# Designing a minibinder for a DSBA-like thioredoxin domain

Our target is a DSBA-like thioredoxin domain-containing protein from Pseudomonadota.

Target sequence: MSTATLHYLYDPFCGWCYGAAPMISAAMSVPGVHVQPQGIGMLSGDKRRTMSPEWRDFVRPHETRITFYSKQTFGDAYVNGLQERDDVVLDSSLPIAAMLAAEALSGRGVEMLKRLQVAYYQEGRAIADIAVIIDVAEVLGYDPQTFEGQLLALLDDGIEQHLESSHAVMRRMGAQGVPAFALEIDGQWEVLAFGHYLSRPELFRKDLEARVNRAA

Starting binder: GFFFGFFYFDDDDDDDDDFFLRLRAWFRRNFVPEGEEMTDEGEDFFLDMFNTMLKFRRAQKKK

Backbone model:
Amino acid sequence: MSTATLHYLYDPFCGWCYGAAPMISAAMSVPGVHVQPQGIGMLSGDKRRTMSPEWRDFVRPHETRITFYSKQTFGDAYVNGLQERDDVVLDSSLPIAAMLAAEALSGRGVEMLKRLQVAYYQEGRAIADIAVIIDVAEVLGYDPQTFEGQLLALLDDGIEQHLESSHAVMRRMGAQGVPAFALEIDGQWEVLAFGHYLSRPELFRKDLEARVNRAA
Amino acid sequence: GFFFGFFYFDDDDDDDDDFFLRLRAWFRRNFVPEGEEMTDEGEDFFLDMFNTMLKFRRAQKKK
Repeated sequence: MSTATLHYLYDPFCGWCYGAAPMISAAMSVPGVHVQPQGIGMLSGDKRRTMSPEWRDFVRPHETRITFYSKQTFGDAYVNGLQERDDVVLDSSLPIAAMLAAEALSGRGVEMLKRLQVAYYQEGRAIADIAVIIDVAEVLGYDPQTFEGQLLALLDDGIEQHLESSHAVMRRMGAQGVPAFALEIDGQWEVLAFGHYLSRPELFRKDLEARVNRAA
Repeated sequence: GFFFGFFYFDDDDDDDDDFFLRLRAWFRRNFVPEGEEMTDEGEDFFLDMFNTMLKFRRAQKKK
């Protein structure tokens, strides 16, 4: 039985969330901690957009800083391939629903979340494309027809409820951005800063473990 | 309201000074250890972050 929940507000198209991926792996290794990803839908619904010069100019300076702090690499296929295509759809609902589908089928939502970050930022794949999402799911061992059925069901009825729950978590935390972390133990919430852990995911593990042990 | 990357913009327009102060508070909370002062390197990072986000926010308001 988990004794703590780490609430993780994120978006698939947030580069700083990709920078936090080693912190998520560290948190998953802490006994008694359950990582609960909450997709905020940064580019969902009427916020949906297409890759553009404005988007590139916005994210690229941050991507340099993300690598500096986190050691996470942005692959050539992303930087010089996908990012240079002005027809790439940026819709957060698709990869968030893929995370939800993996969770529903086998409790592997966080693994799907992280794999989609790799597909986008390292492999330069358009993760708002259903065919791409199904290929990623197949690499993770899902039957493609089963995963597609679950994905489409969640896109039709489920994604909006999830986004609403994510915004409720955001308000509860007082979060003004992503990634954001709160550790919940026995109904008590502690917001945890992320930036100084980006280069020290093992310290994040140690600090989570200490909090869980003190509450025991 | 909506996010651009890591930060939430309200549907109501904040002026550039309000945006600066909110982003700076968020930056300090997340990138500066508790009880410490921001370093010169941290100030440069914050200002770079602010300028890129301000440019992007202004481009969105024109649309």

All the structures and binding outcomes we discuss are computational predictions, and none has been measured.

## Strand 1 and helix 2

We begin with F2R in the binder's strand 1 and F56M in helix 2, a pair that is expected to hurt. F56 lies against target R49, E54, W55 and F58, whereas methionine keeps only F58. R2 also lets go of target K47. The broad ring probably covers this patch better than a flexible chain, though either mutation could contribute.

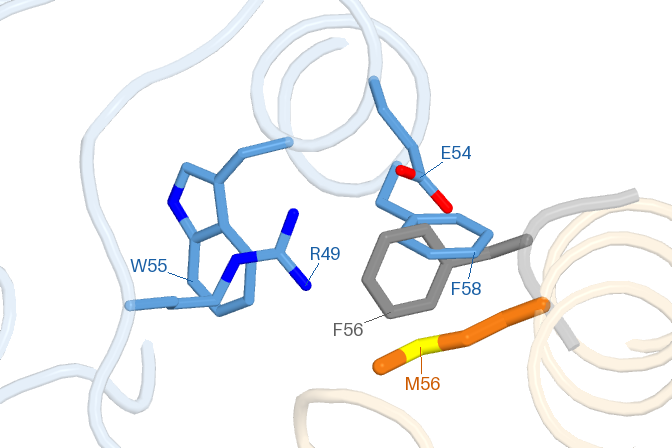
F56M beside target R49, E54, W55 and F58, with the old side chain gray, the new one orange and target residues blue. The close-ups each come from a single predicted structure, whose polar contacts are dashed; the text counts only contacts that most of the models share.

Now pair F2R with T52V in helix 2, and the modelled interaction is essentially unchanged. Valine lacks threonine's hydroxyl and loses the hydrogen bond to target H62, but it keeps P61 and adds F58, which may compensate. R2 only grazes target K47. The starting design remains our parent, the design each variant is built on.

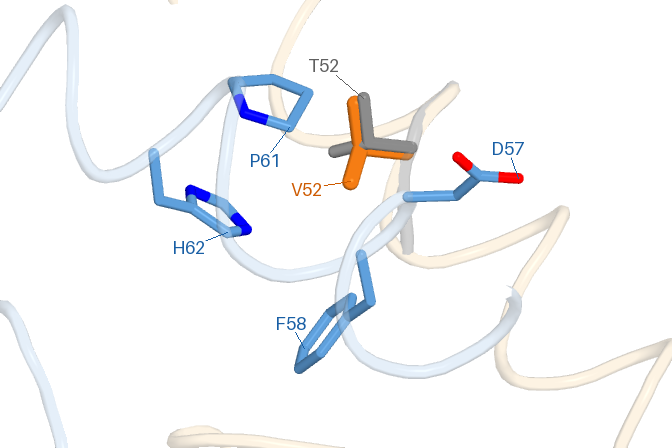
T52V with target D57, F58, P61 and H62.

## Along both helices

Combining N30W in helix 1 with F56M is predicted to destabilize the complex severely. In the parent, N30 rests on target F194 and makes a backbone hydrogen bond to G195. The variant cannot be placed reliably, so we have no new contacts to interpret. Tryptophan may simply be too bulky here.

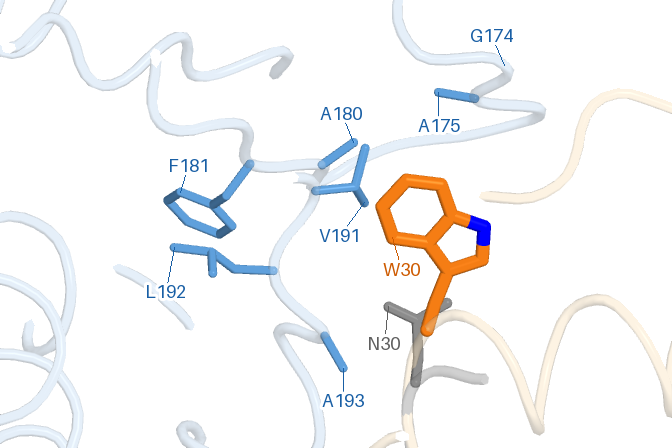
N30W with target residues including F181, V191, L192 and A193.

What about R22L in helix 1 with D44T in helix 2? They are expected to make little difference. Before and after, position 22 only brushes target Q176 and position 44 only brushes target R65, so neither binder charge seems to contribute much.

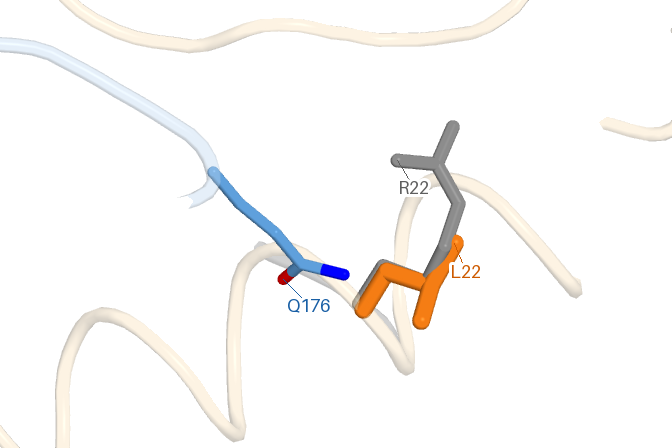
R22L beside target Q176.

Next come N30Q and, late in helix 2, Q60D. The modelled interaction gets stronger. Glutamine, one methylene longer, keeps the old contacts, reaches target A193 and hydrogen-bonds to the backbone of F194, while its own backbone gains a bond to target H196. D60 turns a hydrogen bond with target R49 into a salt bridge, and binder D48 forms another with target R65. We cannot divide the credit, and both mutations enter the new parent.

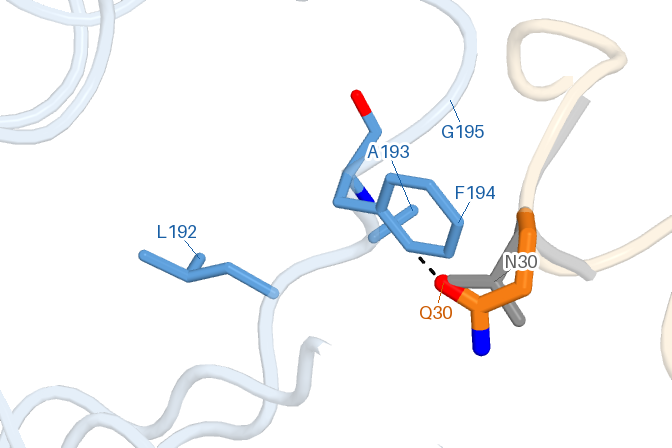
N30Q with target L192, A193, F194 and G195.

## The binder's phenylalanines

On this parent, F45V and F56N, both in helix 2, are expected to hurt badly. Valine still meets target R65 and Y69 but no longer reaches W16, and N56 holds no lasting contact at all. Between them, binder T52 loses target P61 and H62. Removing both rings plausibly takes away two anchors of the helix.

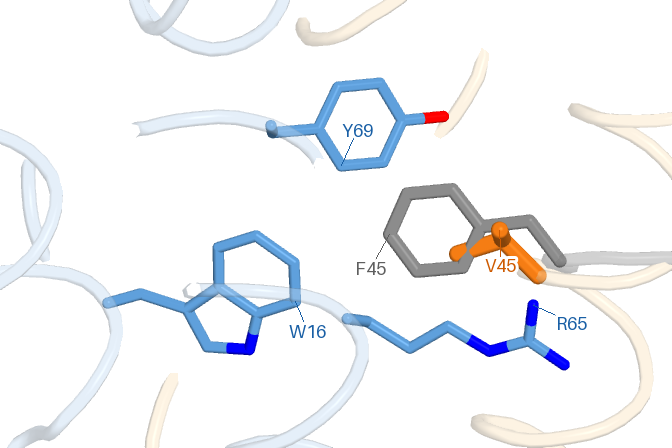
F45V with target W16, R65 and Y69.

Take F6L, in the loop between the strands, together with F45Q: the modelled interaction weakens. Leucine retains target W16 and finds F194, but gives up H62 and the backbone hydrogen bond to V178, which passes to binder G5. Q45 exchanges target W16 for F68. Both phenylalanines may fit around that tryptophan better than their replacements.

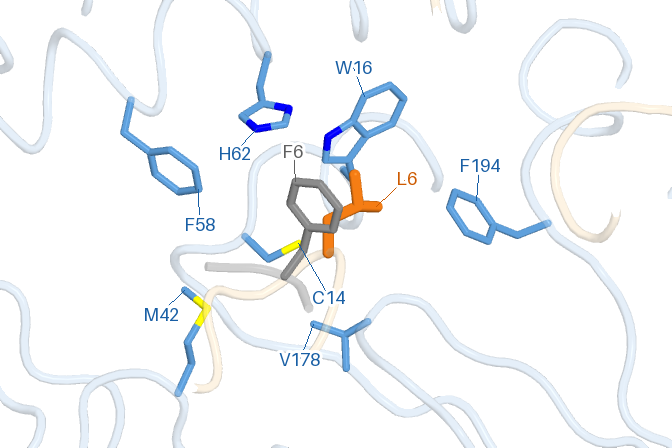
F6L among target residues including W16, H62, V178 and F194.

The variant with F7M in strand 2 and R29T in helix 1 is predicted to destabilize the complex. Methionine still leans on target Q176, as the ring does. R29, however, hydrogen-bonds to that glutamine, and the shorter threonine merely skims target A193. The cost could come from the lost bond, the lost flat ring, or both.

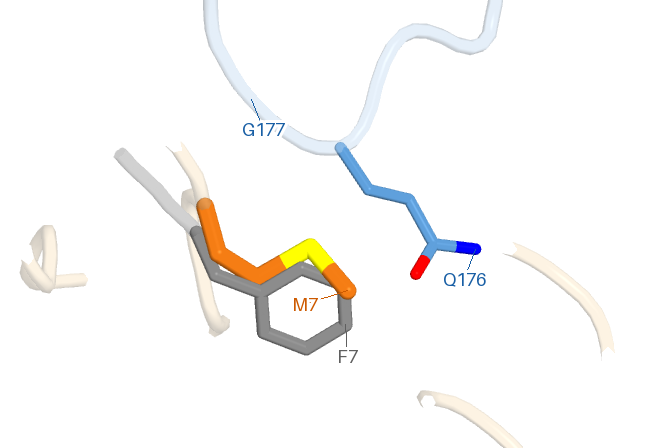
F7M beside target Q176 and G177.

With F31Y in helix 1 and E41N in helix 2, the modelled interaction gets much weaker. F31 nestles against target W16, F194 and G195, while binder E41 hardly reaches target R65. No trustworthy binding arrangement emerges for the variant. A hydroxyl may be poorly tolerated among those aromatic residues, but that remains an inference.

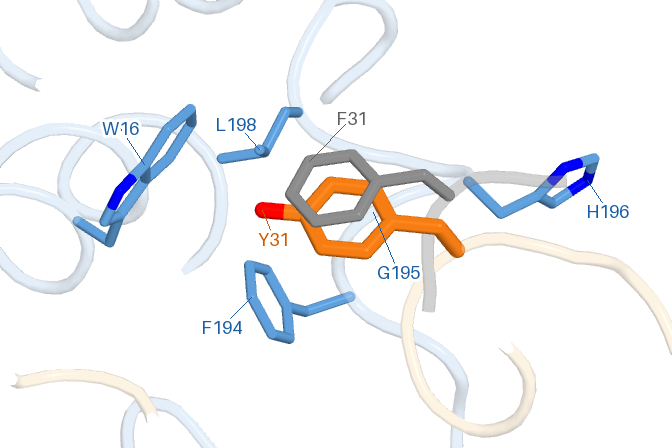
F31Y with target W16, F194, G195, H196 and L198.

## The face of helix 2

Staying on helix 2, D48E with A59I leaves the predicted stability about where it was. Glutamate preserves the salt bridge to target R65, suggesting that either acid will serve. Isoleucine makes fuller contact with target E54 than alanine does, with no evident benefit, and we keep the parent.

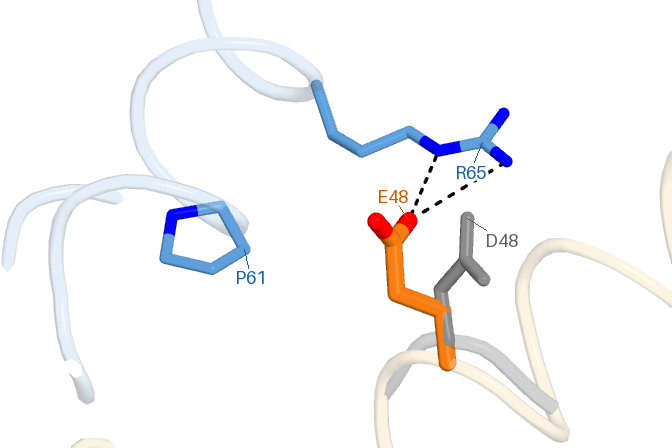
D48E beside target P61 and R65.

E41R together with T52I is expected to hurt. Isoleucine, like valine earlier, sits against target F58 and P61 and forfeits the hydrogen bond to H62. Position 41 shifts its marginal contact from target R65 to F68. Since the valine variant tolerates losing that bond, isoleucine's extra bulk or a positive charge near target R65 may be responsible.

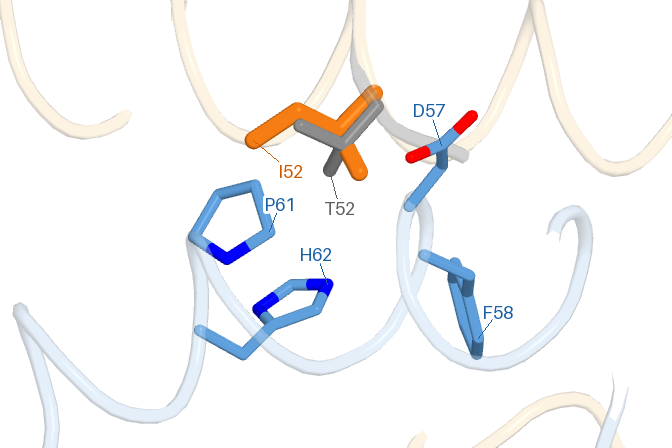
T52I with target D57, F58, P61 and H62.

## The strands and neighboring helices

In strand 1, F2R with F4Y is predicted to stabilize the complex. R2 lies against target K47, just as phenylalanine does, and position 4 has no persistent target contact in either form. The gains appear elsewhere: binder F6 reaches target F58, and binder M49 reaches target W16. The effect may be indirect, since the mutated residues' own contacts don't explain it. This variant becomes the parent, retaining N30Q and Q60D.

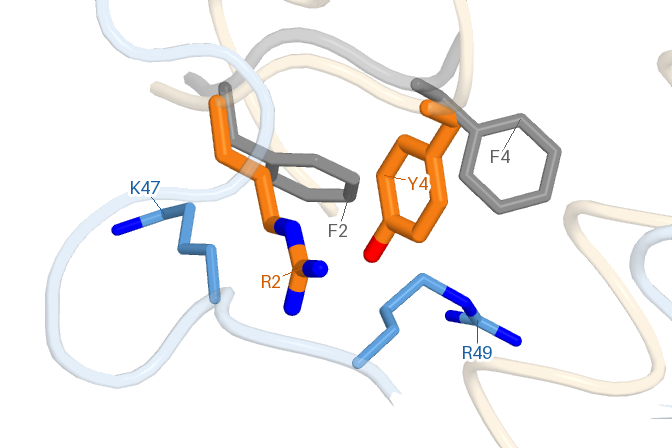
F2R and F4Y with target K47 and R49.

Add R29L in helix 1 and M53Y in helix 2, and the modelled interaction weakens sharply. Locally, little changes: position 29 grazes target A193 in both parent and variant, and position 53 stays on target F58. Yet binder F3, F6 and Y8 lose packing against target M170, F58 and Q176, respectively. Perhaps the larger tyrosine shifts how the binder sits.

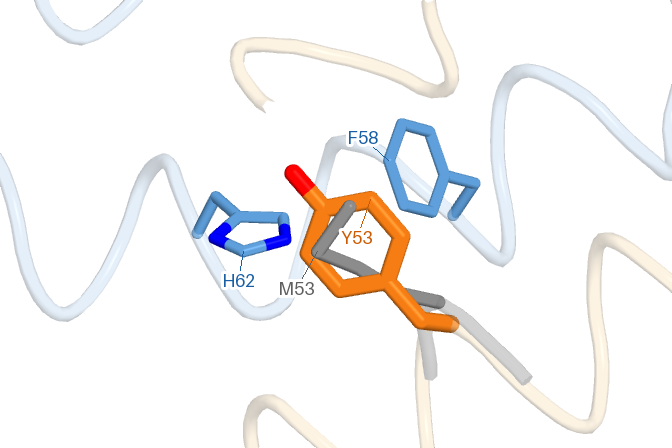
M53Y beside target F58 and H62.

W26Y in helix 1, combined with T52V, is expected to hurt. Tryptophan spans target Q176 and F194, whereas tyrosine touches Q176 and G177. V52 again trades its hydrogen bond for packing, and binder F6 loses target F58 and H62. The earlier neutral variant containing T52V points suspicion at the smaller ring, although the backgrounds differ.

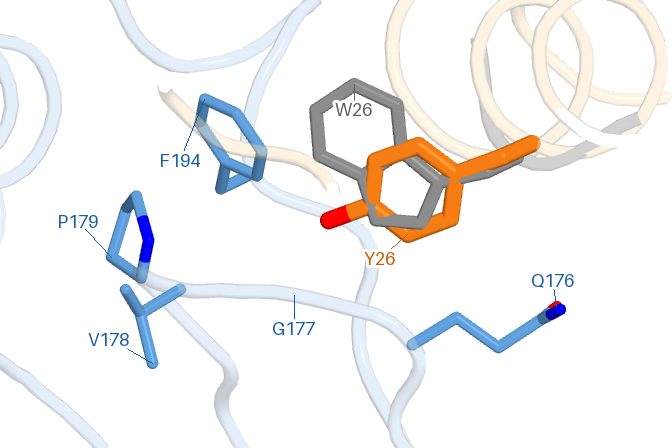
W26Y with target Q176, G177, V178, P179 and F194.

Consider F7T in strand 2 with R22H in helix 1. These are predicted to destabilize the complex greatly. Threonine replaces the ring's packing on target Q176 with glancing contacts along Q176, G177 and V178, and H22 loses an already faint touch. Because an earlier variant tolerates leucine at position 22, the missing ring is the likelier cause.

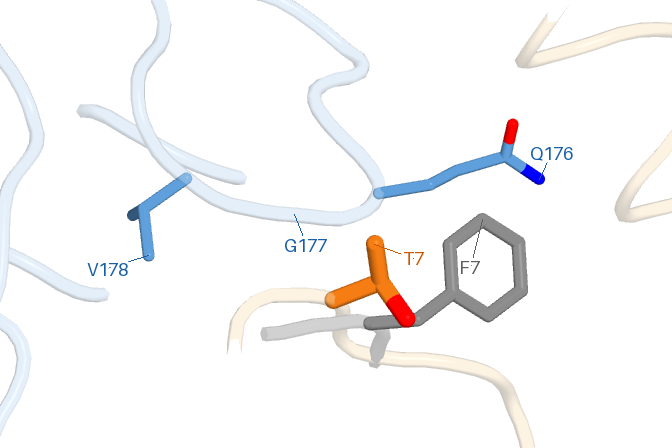
F7T beside target Q176, G177 and V178.

## Helix surfaces and strand 2

F45Q returns, now alongside K55H in helix 2, and the modelled interaction gets weaker. Glutamine hydrogen-bonds to target R65 and contacts F68 and Y69, but misses W16. H55 drops a marginal contact with target D57. Every replacement of F45 we have seen loses that tryptophan, which suggests a polar contact is a poor substitute for aromatic packing here.

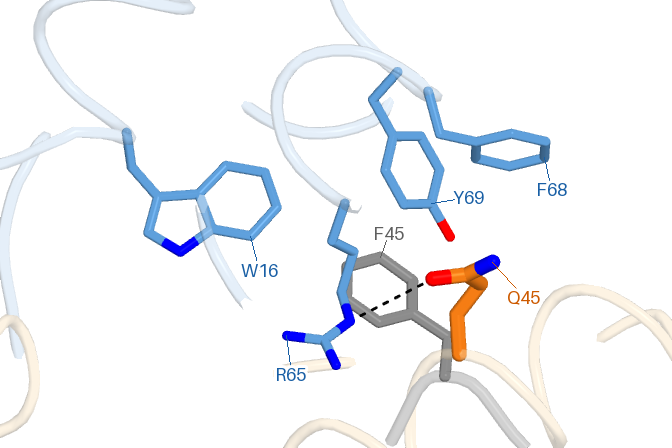
F45Q with target W16, R65, F68 and Y69.

How about F20E and L21E in helix 1? This pair is expected to hurt. Neither position holds on to the target before or after, and although binder R2 loses target K47, the contacts explain little. Replacing two hydrophobic residues with adjacent negative charges might unsettle the binder's own fold.

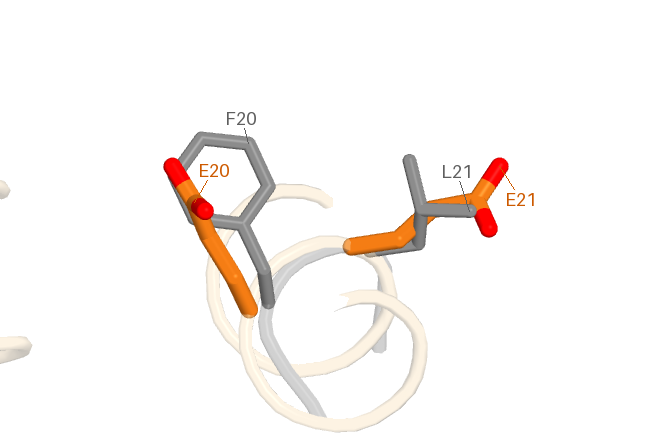
F20E and L21E, with no target residue near enough to be drawn.

F7G in strand 2 with K55Y in helix 2 is predicted to destabilize the complex substantially. Glycine makes a backbone hydrogen bond to target V178 but has no side chain to lay against Q176, and Y55 finds no steady partner. The lost packing, and perhaps a floppier strand, seem to outweigh the new bond.

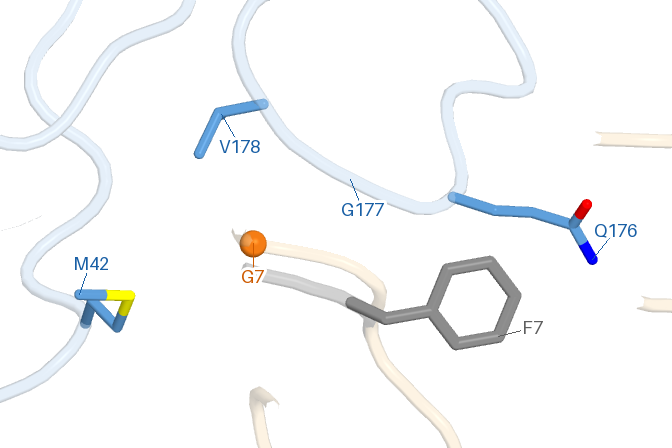
F7G with target M42, Q176, G177 and V178.

## The whole interface

The best design carries F2R, F4Y, N30Q and Q60D. Its modelled interaction is much stronger than the starting binder's, and its interface is predicted with confidence.

Final binder: GRFYGFFYFDDDDDDDDDFFLRLRAWFRRQFVPEGEEMTDEGEDFFLDMFNTMLKFRRADKKK

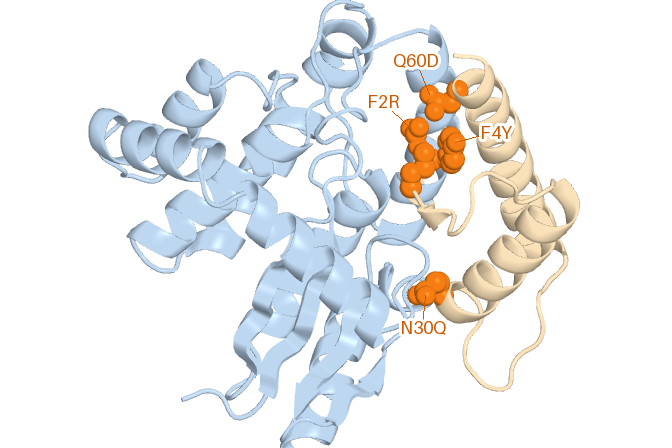
The final complex, with the target pale blue, the binder pale orange and side chains that differ from the start as orange spheres.

So what does this target want? Our mutations come in pairs, so lessons about single positions are inferences. The predictions favor a broad aromatic surface: binder F6, F31 and F45 around target W16, binder F7 and Y8 against target Q176, binder W26 reaching target F194, and binder F56 on target R49, W55 and F58. Backbone hydrogen bonds tie binder F6 and Y8 to target V178 and Q176.

Around that surface, they favor glutamine at position 30 to reach the target's backbone, and acids at 48 and 60 facing target R65 and R49. Binder R2 and Y4 are favored as a pair, while position 52 appears to accept threonine or valine.

They argue against shrinking the interface rings or swapping them for polar chains, against adding bulk as in N30W, F31Y or M53Y, and against putting acids at hydrophobic positions 20 and 21, even though those make no steady contact with the target.